Design review of an antibody Fv against a Mesorhizobium DUF982 domain-containing protein

The target is a DUF982 domain-containing protein from Mesorhizobium, or possibly one domain of it.

Target sequence: MVSLKTAKSGIAFPGDLALLKQVFDRVCVEEGIPVGSEQGERLSVIAMELFSDGEFDEAVLYERLRLYARLQESACPPTISKS

Starting Fv, with heavy (H:) and light (L:) chains each numbered sequentially: VH: QVQLPESGPRLVKPSETLSLTCSVSGESISRAGQNWTWIRQHPGKGLEWIGNIFYRRPPSYSPSLKTRLTISIDTSKNQFYLRLNSATAADTAVYYCARMQLIADSSGLFIMVIDVWGQGTTVTVSS VL: DIVMTQSPLSLPVTPGEPASISCRSSQSLLYSDGNNYLDWYLQKPGQSPQLLIYLASNRASGVPDRFSGSGSGTYFTLKISRVEAEDVGVYYCMQSLQGLYTFGQGTKVEIK

Modelled complex:
Amino acid sequence: MVSLKTAKSGIAFPGDLALLKQVFDRVCVEEGIPVGSEQGERLSVIAMELFSDGEFDEAVLYERLRLYARLQESACPPTISKS
Amino acid sequence: QVQLPESGPRLVKPSETLSLTCSVSGESISRAGQNWTWIRQHPGKGLEWIGNIFYRRPPSYSPSLKTRLTISIDTSKNQFYLRLNSATAADTAVYYCARMQLIADSSGLFIMVIDVWGQGTTVTVSS
Amino acid sequence: DIVMTQSPLSLPVTPGEPASISCRSSQSLLYSDGNNYLDWYLQKPGQSPQLLIYLASNRASGVPDRFSGSGSGTYFTLKISRVEAEDVGVYYCMQSLQGLYTFGQGTKVEIK
């Protein structure tokens, strides 16, 4: 049991919301994702899901959100076809 | 459509427990980003927040009511509950259940807002 | 505890004219992130409240541009540039700075 997740109430304190924004903005800049784009909107949904699951640790939020952003960008179709 | 009907006794005697149920229909009570909320309105007065609960997190309570208040959730029934012990006439009010929703605006601001309300139920505490 | 005080409590209006509602908090609502944690809700007759303005000045999606919010710190204003008949109802300010929400008393707007 991760104490950070189980110790937090459901209140959305300004400090927690501001942290979520800081991490979201940082990931968008680092991954080249415009905030208003489709990719930015998808990332904001993931950020809200992580927050709702109790992820308030900056490093954990950043790492997980960054991984989701990179997974959304990895779309390399197969180059081999047959006949 | 999400609907939040409230139910419970409309008359409560002083010193007894005020108990209300909010039945959530149209979505799962355990869905992410949502905070299930009780709000009341005293006769001729404005709104007063009572408390919130996220699924699988401890509830949060108004400090003025915290010592008498319990909010709980039952995901199998898709319901959440209000218990207010040691009721007094000062607890007479219209009681609303509500949903607070975490949203993101187009600039990436994250906010928690109240976006769905029940119809309200009047509870009178009287001898 | 943060006390929210609205003025006026009753506001008779004439359609087509501007209207203004103020909200005062007992403590500053400005957080270190630069945002004021003050929202405005409207409860139309027979309806659930709806969000109008969040973080003092941002219009919620679908809210007409005749609604605007301003202010910072302890004093906030909601303005309606041109009142329409559908704008009647009770307007509430609410603070969320401390995560323990408190509402103003409400301002009842009605056609005179």
């Amino acid at each position: 049991m991760v104490s950070l997740k189980t110790a937090k109430s459901g209140i959305a304190f300004p400090g927690d919301l501001a942290l979520l924004k800081q991490v979201f903005d940082r990931v968008c800049v680092e991954e080249g994702i415009p905030v208003g784009s489709e990719q930015g909107e998808r990332l904001s949904v993931i950020a809200m899901e992580l927050f709702s699951d109790g992820e308030f640790d900056e490093a954990v939020l950043y790492e997980r959100l960054r991984l989701y952003a990179r997974l959304q960008e990895s779309a390399c179709p197969p180059t081999i076809s047959k006949s | 459509q999400v609907q939040l009907p409230e139910s419970g006794p409309r008359l409560v005697k002083p010193s007894e427990t005020l108990s209300l149920t909010c039945s959530v229909s149209g979505e799962s009570i355990s869905r992410a980003g949502q905070n299930w909320t009780w709000i009341r309105q005293h006769p001729g007065k404005g709104l007063e927040w009572i408390g919130n609960i996220f699924y699988r997190r401890p509830p949060s309570y108004s400090p003025s009511l915290k010592t008498r208040l319990t909010i709980s959730i039952d995901t199998s029934k898709n319901q959440f509950y209000l218990r207010l012990n040691s009721a007094t006439a000062a607890d007479t009010a219209v009681y609303y259940c509500a949903r607070m929703q975490l949203i993101a605006d187009s600039s990436g601001l994250f906010i928690m807002v109240i976006d769905v309300w029940g119809q309200g139920t009047t509870v009178t505490v009287s001898s | 505890d943060i006390v929210m005080t609205q003025s006026p409590l009753s506001l008779p209006v004439t359609p087509g004219e501007p209207a203004s509602i103020s909200c005062r908090s007992s403590q500053s609502l400005l957080y270190s992130d630069g945002n004021n944690y003050l929202d405005w809700y409207l409860q139309k007759p027979g309806q659930s409240p709806q969000l109008l303005i969040y973080l003092a000045s941002n219009r919620a999606s679908g809210v007409p541009d005749r609604f605007s919010g301003s202010g910072s710190g302890t004093y906030f204003t909601l303005k309606i540039s041109r009142v329409e008949a559908e704008d009647v109802g009770v307007y509430y300010c609410m603070q969320s700075l401390q995560g323990l929400y408190t509402f103003g008393q409400g301002t009842k707007v009605e056609i005179k």

Every structure and outcome here is a model's prediction, and none comes from an experiment.

Step 1 is L:Y37R, and predicted binding goes down sharply. In CDR-L1, L:Tyr37 rests against target Pro14, whereas arginine finds no stable partner. The pose shifts, and H:Asn35 and H:Arg57 lose hydrogen bonds to the target backbone. Aromatic rings sit well against proline, and a flexible, charged chain is probably a poor substitute. The starting design remains the current lead.

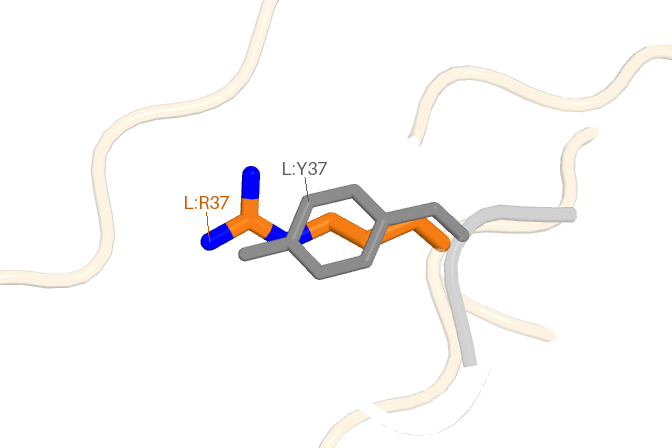
L:Y37R, with the old binder laid onto the new pose and no target residue near enough to draw; close-ups show old side chains in gray, new ones in orange and target residues in blue. Dashes in these pictures mark polar contacts in a single prediction; some don't hold up in repeat predictions, and the text doesn't count them.

If H:F110T + L:L97F is introduced, as in step 2, the predicted verdict is severe impairment. H:Phe110 in CDR-H3 lies among target Leu20, Lys21, Phe24, Ser44, Ala47 and Met48, while L:Leu97 only grazes target Pro14. The variant cannot be placed reliably and is dropped. Threonine seems too small and polar for that largely hydrophobic site, though this step does not separate the edits.

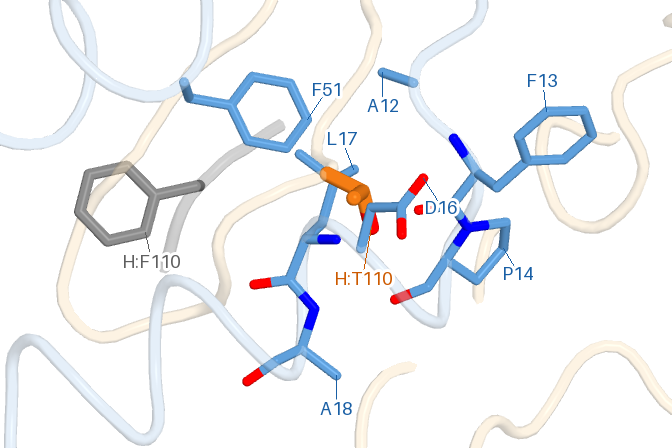
H:F110T laid onto the earlier design's pose, with target residues including Phe13, Leu17 and Phe51.

The step 3 variant, L:L97I + L:G99M, behaves in the model about like the current lead. L:Ile97 stays at the fringe of target Pro14, and L:Met99 reaches target Phe13, which glycine hardly met. Meanwhile H:Arg57 loses its hydrogen bonds to the backbone of target Phe51 and Ser52, so gains and losses may cancel. Neither edit is kept.

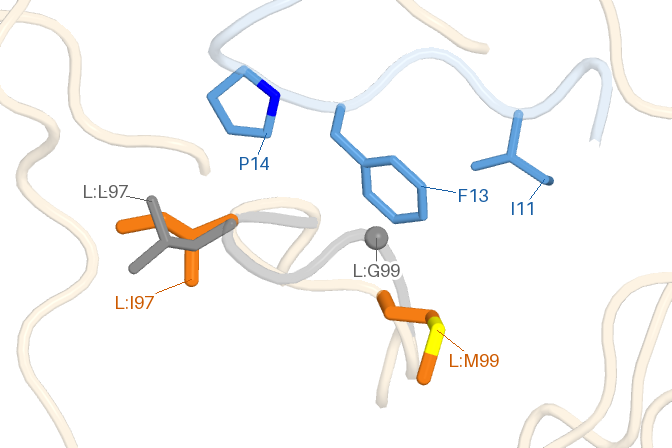
L:L97I + L:G99M with target Ile11, Phe13 and Pro14.

Step 4 is L:L97F + L:G99L: predicted binding goes up. L:Leu99 supplies the contact with target Phe13 that glycine largely lacked, while L:Phe97, like leucine, only skims target Pro14. Elsewhere, L:Tyr37 gains target Leu17 and H:Asn52 gains target Ile11, though some heavy-chain contacts lapse. Leucine against an aromatic ring is a plausible source of the gain, but neither edit is tested alone. Both enter the current lead, and the tolerance of L:Phe97 points to H:F110T as the likelier problem in step 2.

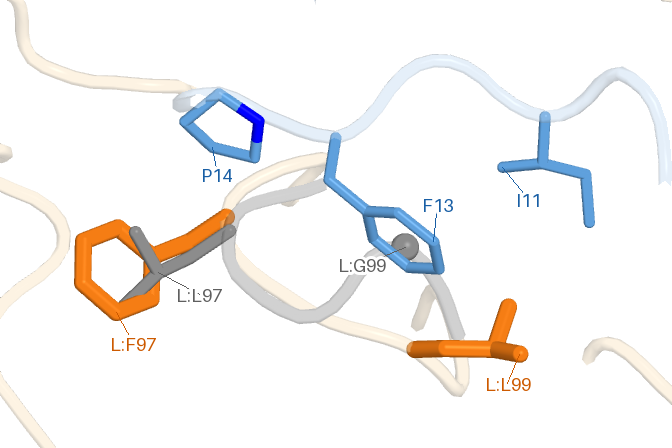
L:L97F + L:G99L with target Ile11, Phe13 and Pro14.

With H:L102E in step 5, the computed verdict is severe impairment. H:Leu102 sits against target Met48 and Phe51, and with glutamate there the model settles on no dependable complex. The likely cost is burying a charge against nonpolar side chains that cannot compensate for its lost water. Leucine stays.

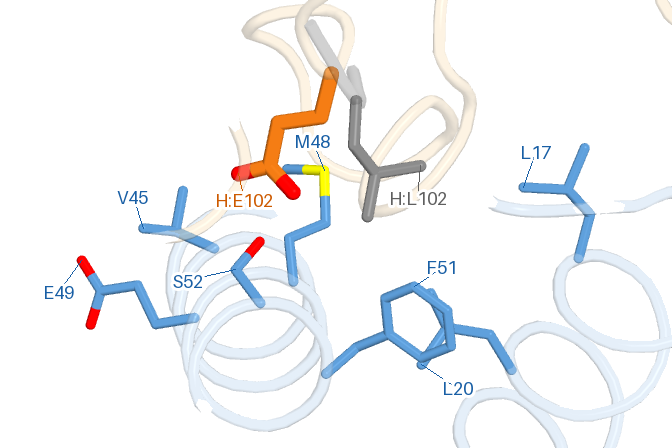
H:L102E laid onto the earlier design's pose, with target residues including Leu20, Met48 and Phe51.

In step 6, H:R56H + L:F97M is modelled as roughly equivalent to the current lead. Neither H:Arg56 nor H:His56 holds a steady contact here, and L:Met97 is as marginal to target Pro14 as phenylalanine. H:Phe110 picks up target Ala47 without evident benefit, and the pair is left behind.

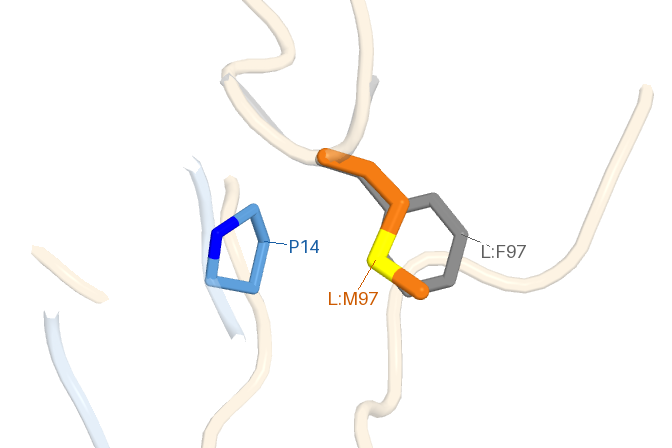
L:F97M with target Pro14.

Step 7 is L:Y37A, and expected binding falls steeply. Alanine removes the ring that covers target Pro14 and Leu17, and no trustworthy pose remains. Since both a long, charged replacement and a small, neutral one fare badly, the tyrosine's own packing appears to matter. It is retained.

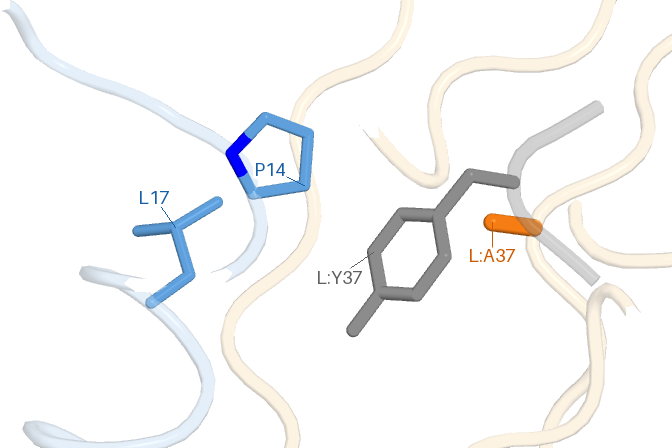
L:Y37A with target Pro14 and Leu17.

If H:F54H is introduced, as in step 8, the prediction is improvement. H:Phe54 in CDR-H2 contacts target Gly10 and Ser52, and histidine keeps only Gly10. Nearby, H:Arg56 forms a salt bridge with target Asp53 and H:Pro58 meets target Ala7, although H:Leu102 loses target Phe51. The smaller, more polar ring may let CDR-H2 settle more favorably against the target loop. The edit joins the current lead.

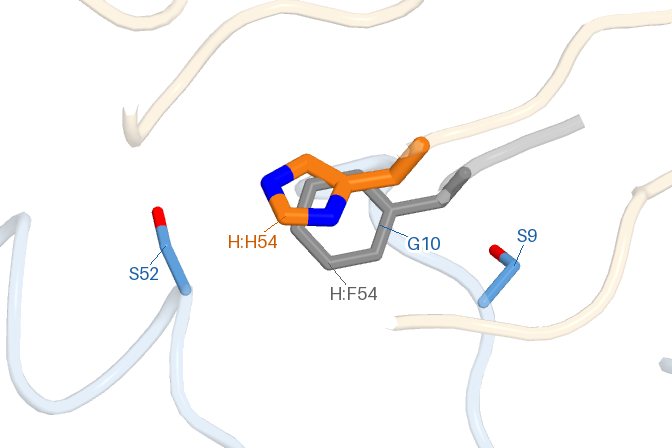
H:F54H with target Ser9, Gly10 and Ser52.

Variant H:R57Y, step 9, comes out about level with the current lead in predicted binding. Arginine hydrogen-bonds to the backbone of target Lys8 and lies against target Ser9, Gly10 and Phe56. Tyrosine gives up that bond and Phe56 but runs along target Lys8 to Gly10, while H:Asn35 gains a bond to the backbone of target Ser9. The exchange looks even, and arginine stays.

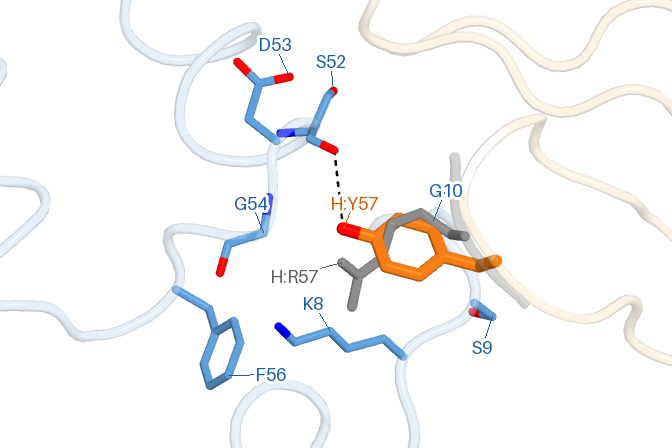
H:R57Y with target residues including Lys8, Ser9, Gly10 and Phe56.

Step 10 is H:N35R + L:L99F: computed binding drops a long way. H:Arg35 preserves asparagine's hydrogen bond to the backbone of target Gly10 but loses target Ile11, while L:Phe99 adds Ile11 to the existing contact with target Phe13. H:Asn52 also loses Ile11, and the backbone bond from H:Gly33 to target Ser52 disappears. Two bulkier residues may crowd this loop, but the blame cannot be divided. Both are discarded.

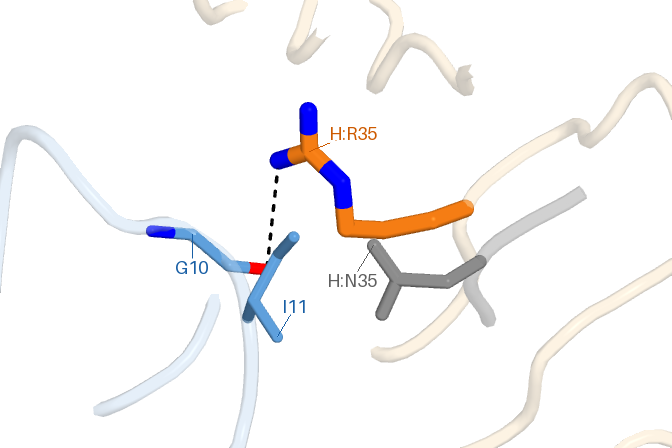
H:N35R with target Gly10 and Ile11.

For L:F97W in step 11, the predicted verdict is essentially no change. Tryptophan brushes target Pro14 as lightly as phenylalanine does, so the larger ring appears to add nothing useful. L:Phe97 stays.

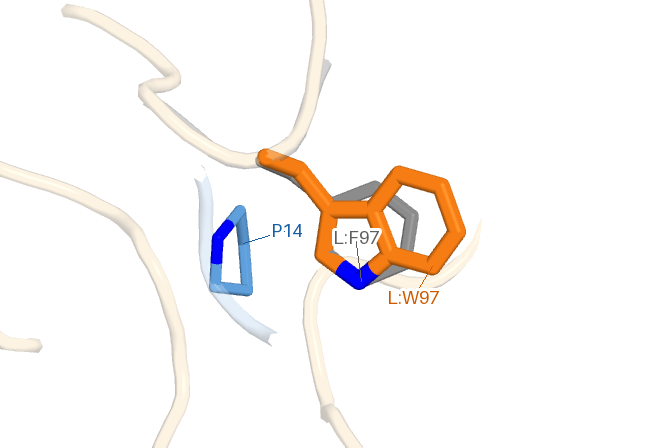
L:F97W with target Pro14.

The step 12 variant, L:F97N, is modelled as a badly compromised binder and is set aside. It has no reliable bound position, which the loss of a faint contact with target Pro14 does not explain. Leucine, isoleucine, phenylalanine, methionine and tryptophan are all tolerated here, so a hydrophobic residue may support the shape of the binder's own loops.

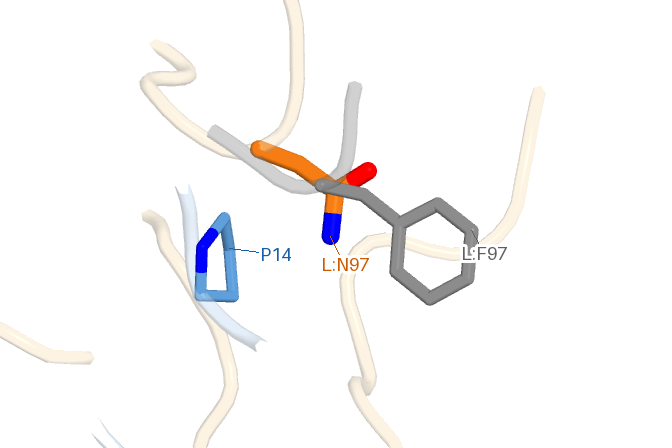
L:F97N with target Pro14.

Step 13 is H:S60F, and predicted binding stays about where it is. H:Ser60 now sits only at the edge of target Ser9 and Ile11, and phenylalanine makes no lasting contact. Other heavy-chain contacts reshuffle, with H:Ala32 meeting target Ser52 as H:Gly33 loses its bond to it. The edit is not carried forward.

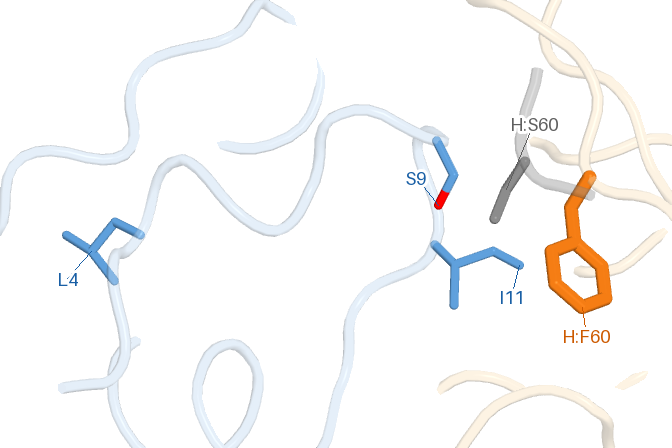
H:S60F with target Leu4, Ser9 and Ile11.

If H:L109Q is introduced, as in step 14, binding is expected to improve. Leucine and glutamine both make only glancing contact with target Lys21, so the contacts do not account for the gain. A polar side chain may simply be more comfortable at the rim of the interface. The edit becomes part of the current lead.

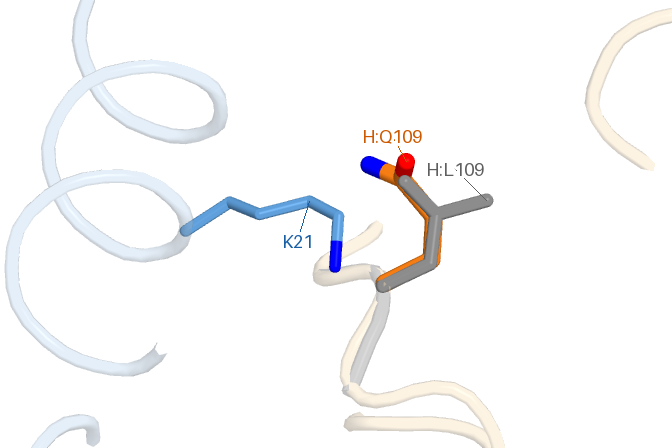
H:L109Q with target Lys21.

In step 15, L:D33K + L:Y37W behaves in the model as a much weaker binder. L:Asp33 touches target Ala18, and lysine loses that contact while reversing the charge. L:Trp37 still covers target Pro14 and Leu17, but H:Leu102 loses target Leu20 and H:Met112 loses target Ala12. The new charge, the larger ring or both could be responsible, and neither is kept.

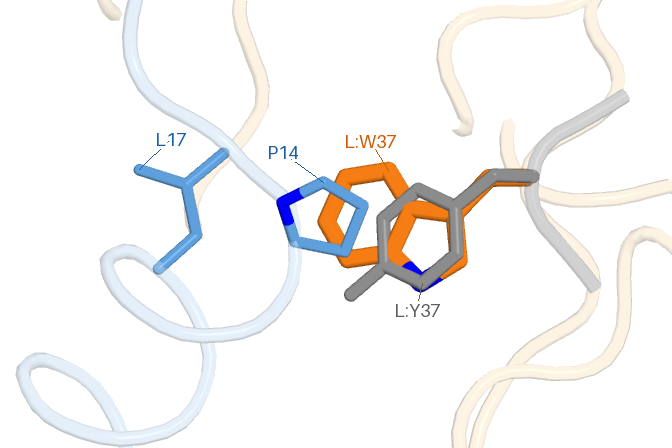
L:Y37W with target Pro14 and Leu17.

Step 16 is H:G108T: predicted binding goes down. Threonine retains glycine's backbone hydrogen bond to target Lys21 and adds contact with target Phe24, so the contacts alone do not explain the decline. CDR-H3 may need a backbone shape that glycine adopts more easily than a branched residue. Glycine stays.

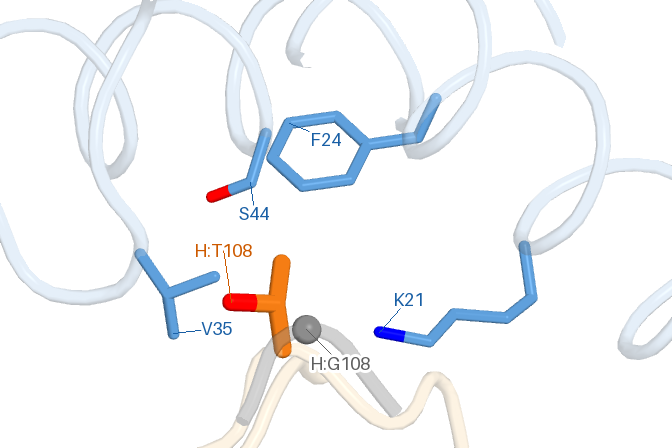
H:G108T with target Lys21, Phe24, Val35 and Ser44.

The best design overall is the one from step 14, carrying H:F54H + H:L109Q + L:L97F + L:G99L. It is predicted to bind far better than the start, and its interface is modelled with confidence.

Final sequence: VH: QVQLPESGPRLVKPSETLSLTCSVSGESISRAGQNWTWIRQHPGKGLEWIGNIHYRRPPSYSPSLKTRLTISIDTSKNQFYLRLNSATAADTAVYYCARMQLIADSSGQFIMVIDVWGQGTTVTVSS VL: DIVMTQSPLSLPVTPGEPASISCRSSQSLLYSDGNNYLDWYLQKPGQSPQLLIYLASNRASGVPDRFSGSGSGTYFTLKISRVEAEDVGVYYCMQSFQLLYTFGQGTKVEIK

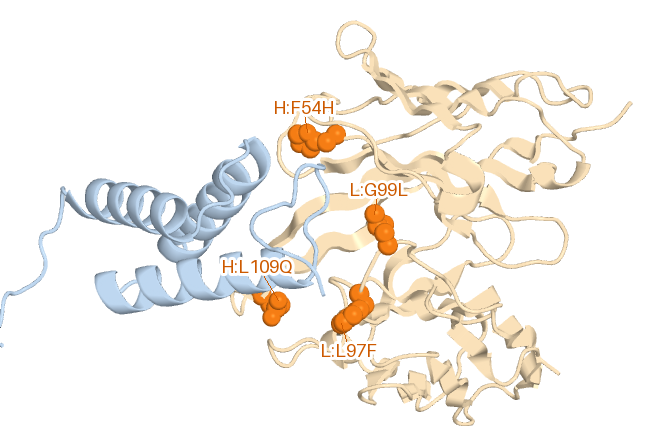
The whole final complex, with the target in pale blue, the binder in pale orange and side chains that differ from the start as orange spheres.

Against the target's helices, the predictions favor a hydrophobic center in CDR-H3. H:Phe110 spreads a large ring across target Leu17, Leu20, Phe24, Met48 and their neighbors, and H:Leu102 adds nonpolar contact with target Leu20 and Met48. Beside them, the backbones of H:Ser107 and H:Gly108 bond to target Lys21, with H:Gly108 preferred to threonine and H:Gln109 to leucine. On the light chain, the favored set is L:Tyr37 over target Pro14 and Leu17, L:Leu99 against target Ile11 and Phe13, and a hydrophobic residue such as L:Phe97, despite its slight contact.

Along the target loop around Gly10, the predictions favor modestly sized polar residues: H:Asn35 bonds to the backbone and H:His54 lies alongside, with H:Arg56 reaching target Asp53 nearby. They give no reward for aromatic replacements of H:Arg57 or H:Ser60. They argue against glutamate in place of H:Leu102, removal of the L:Tyr37 ring and asparagine in place of L:Phe97. Shrinking H:Phe110, enlarging H:Asn35 and L:Leu99 together, and combining L:D33K + L:Y37W also look unfavorable, although that evidence comes only from paired edits.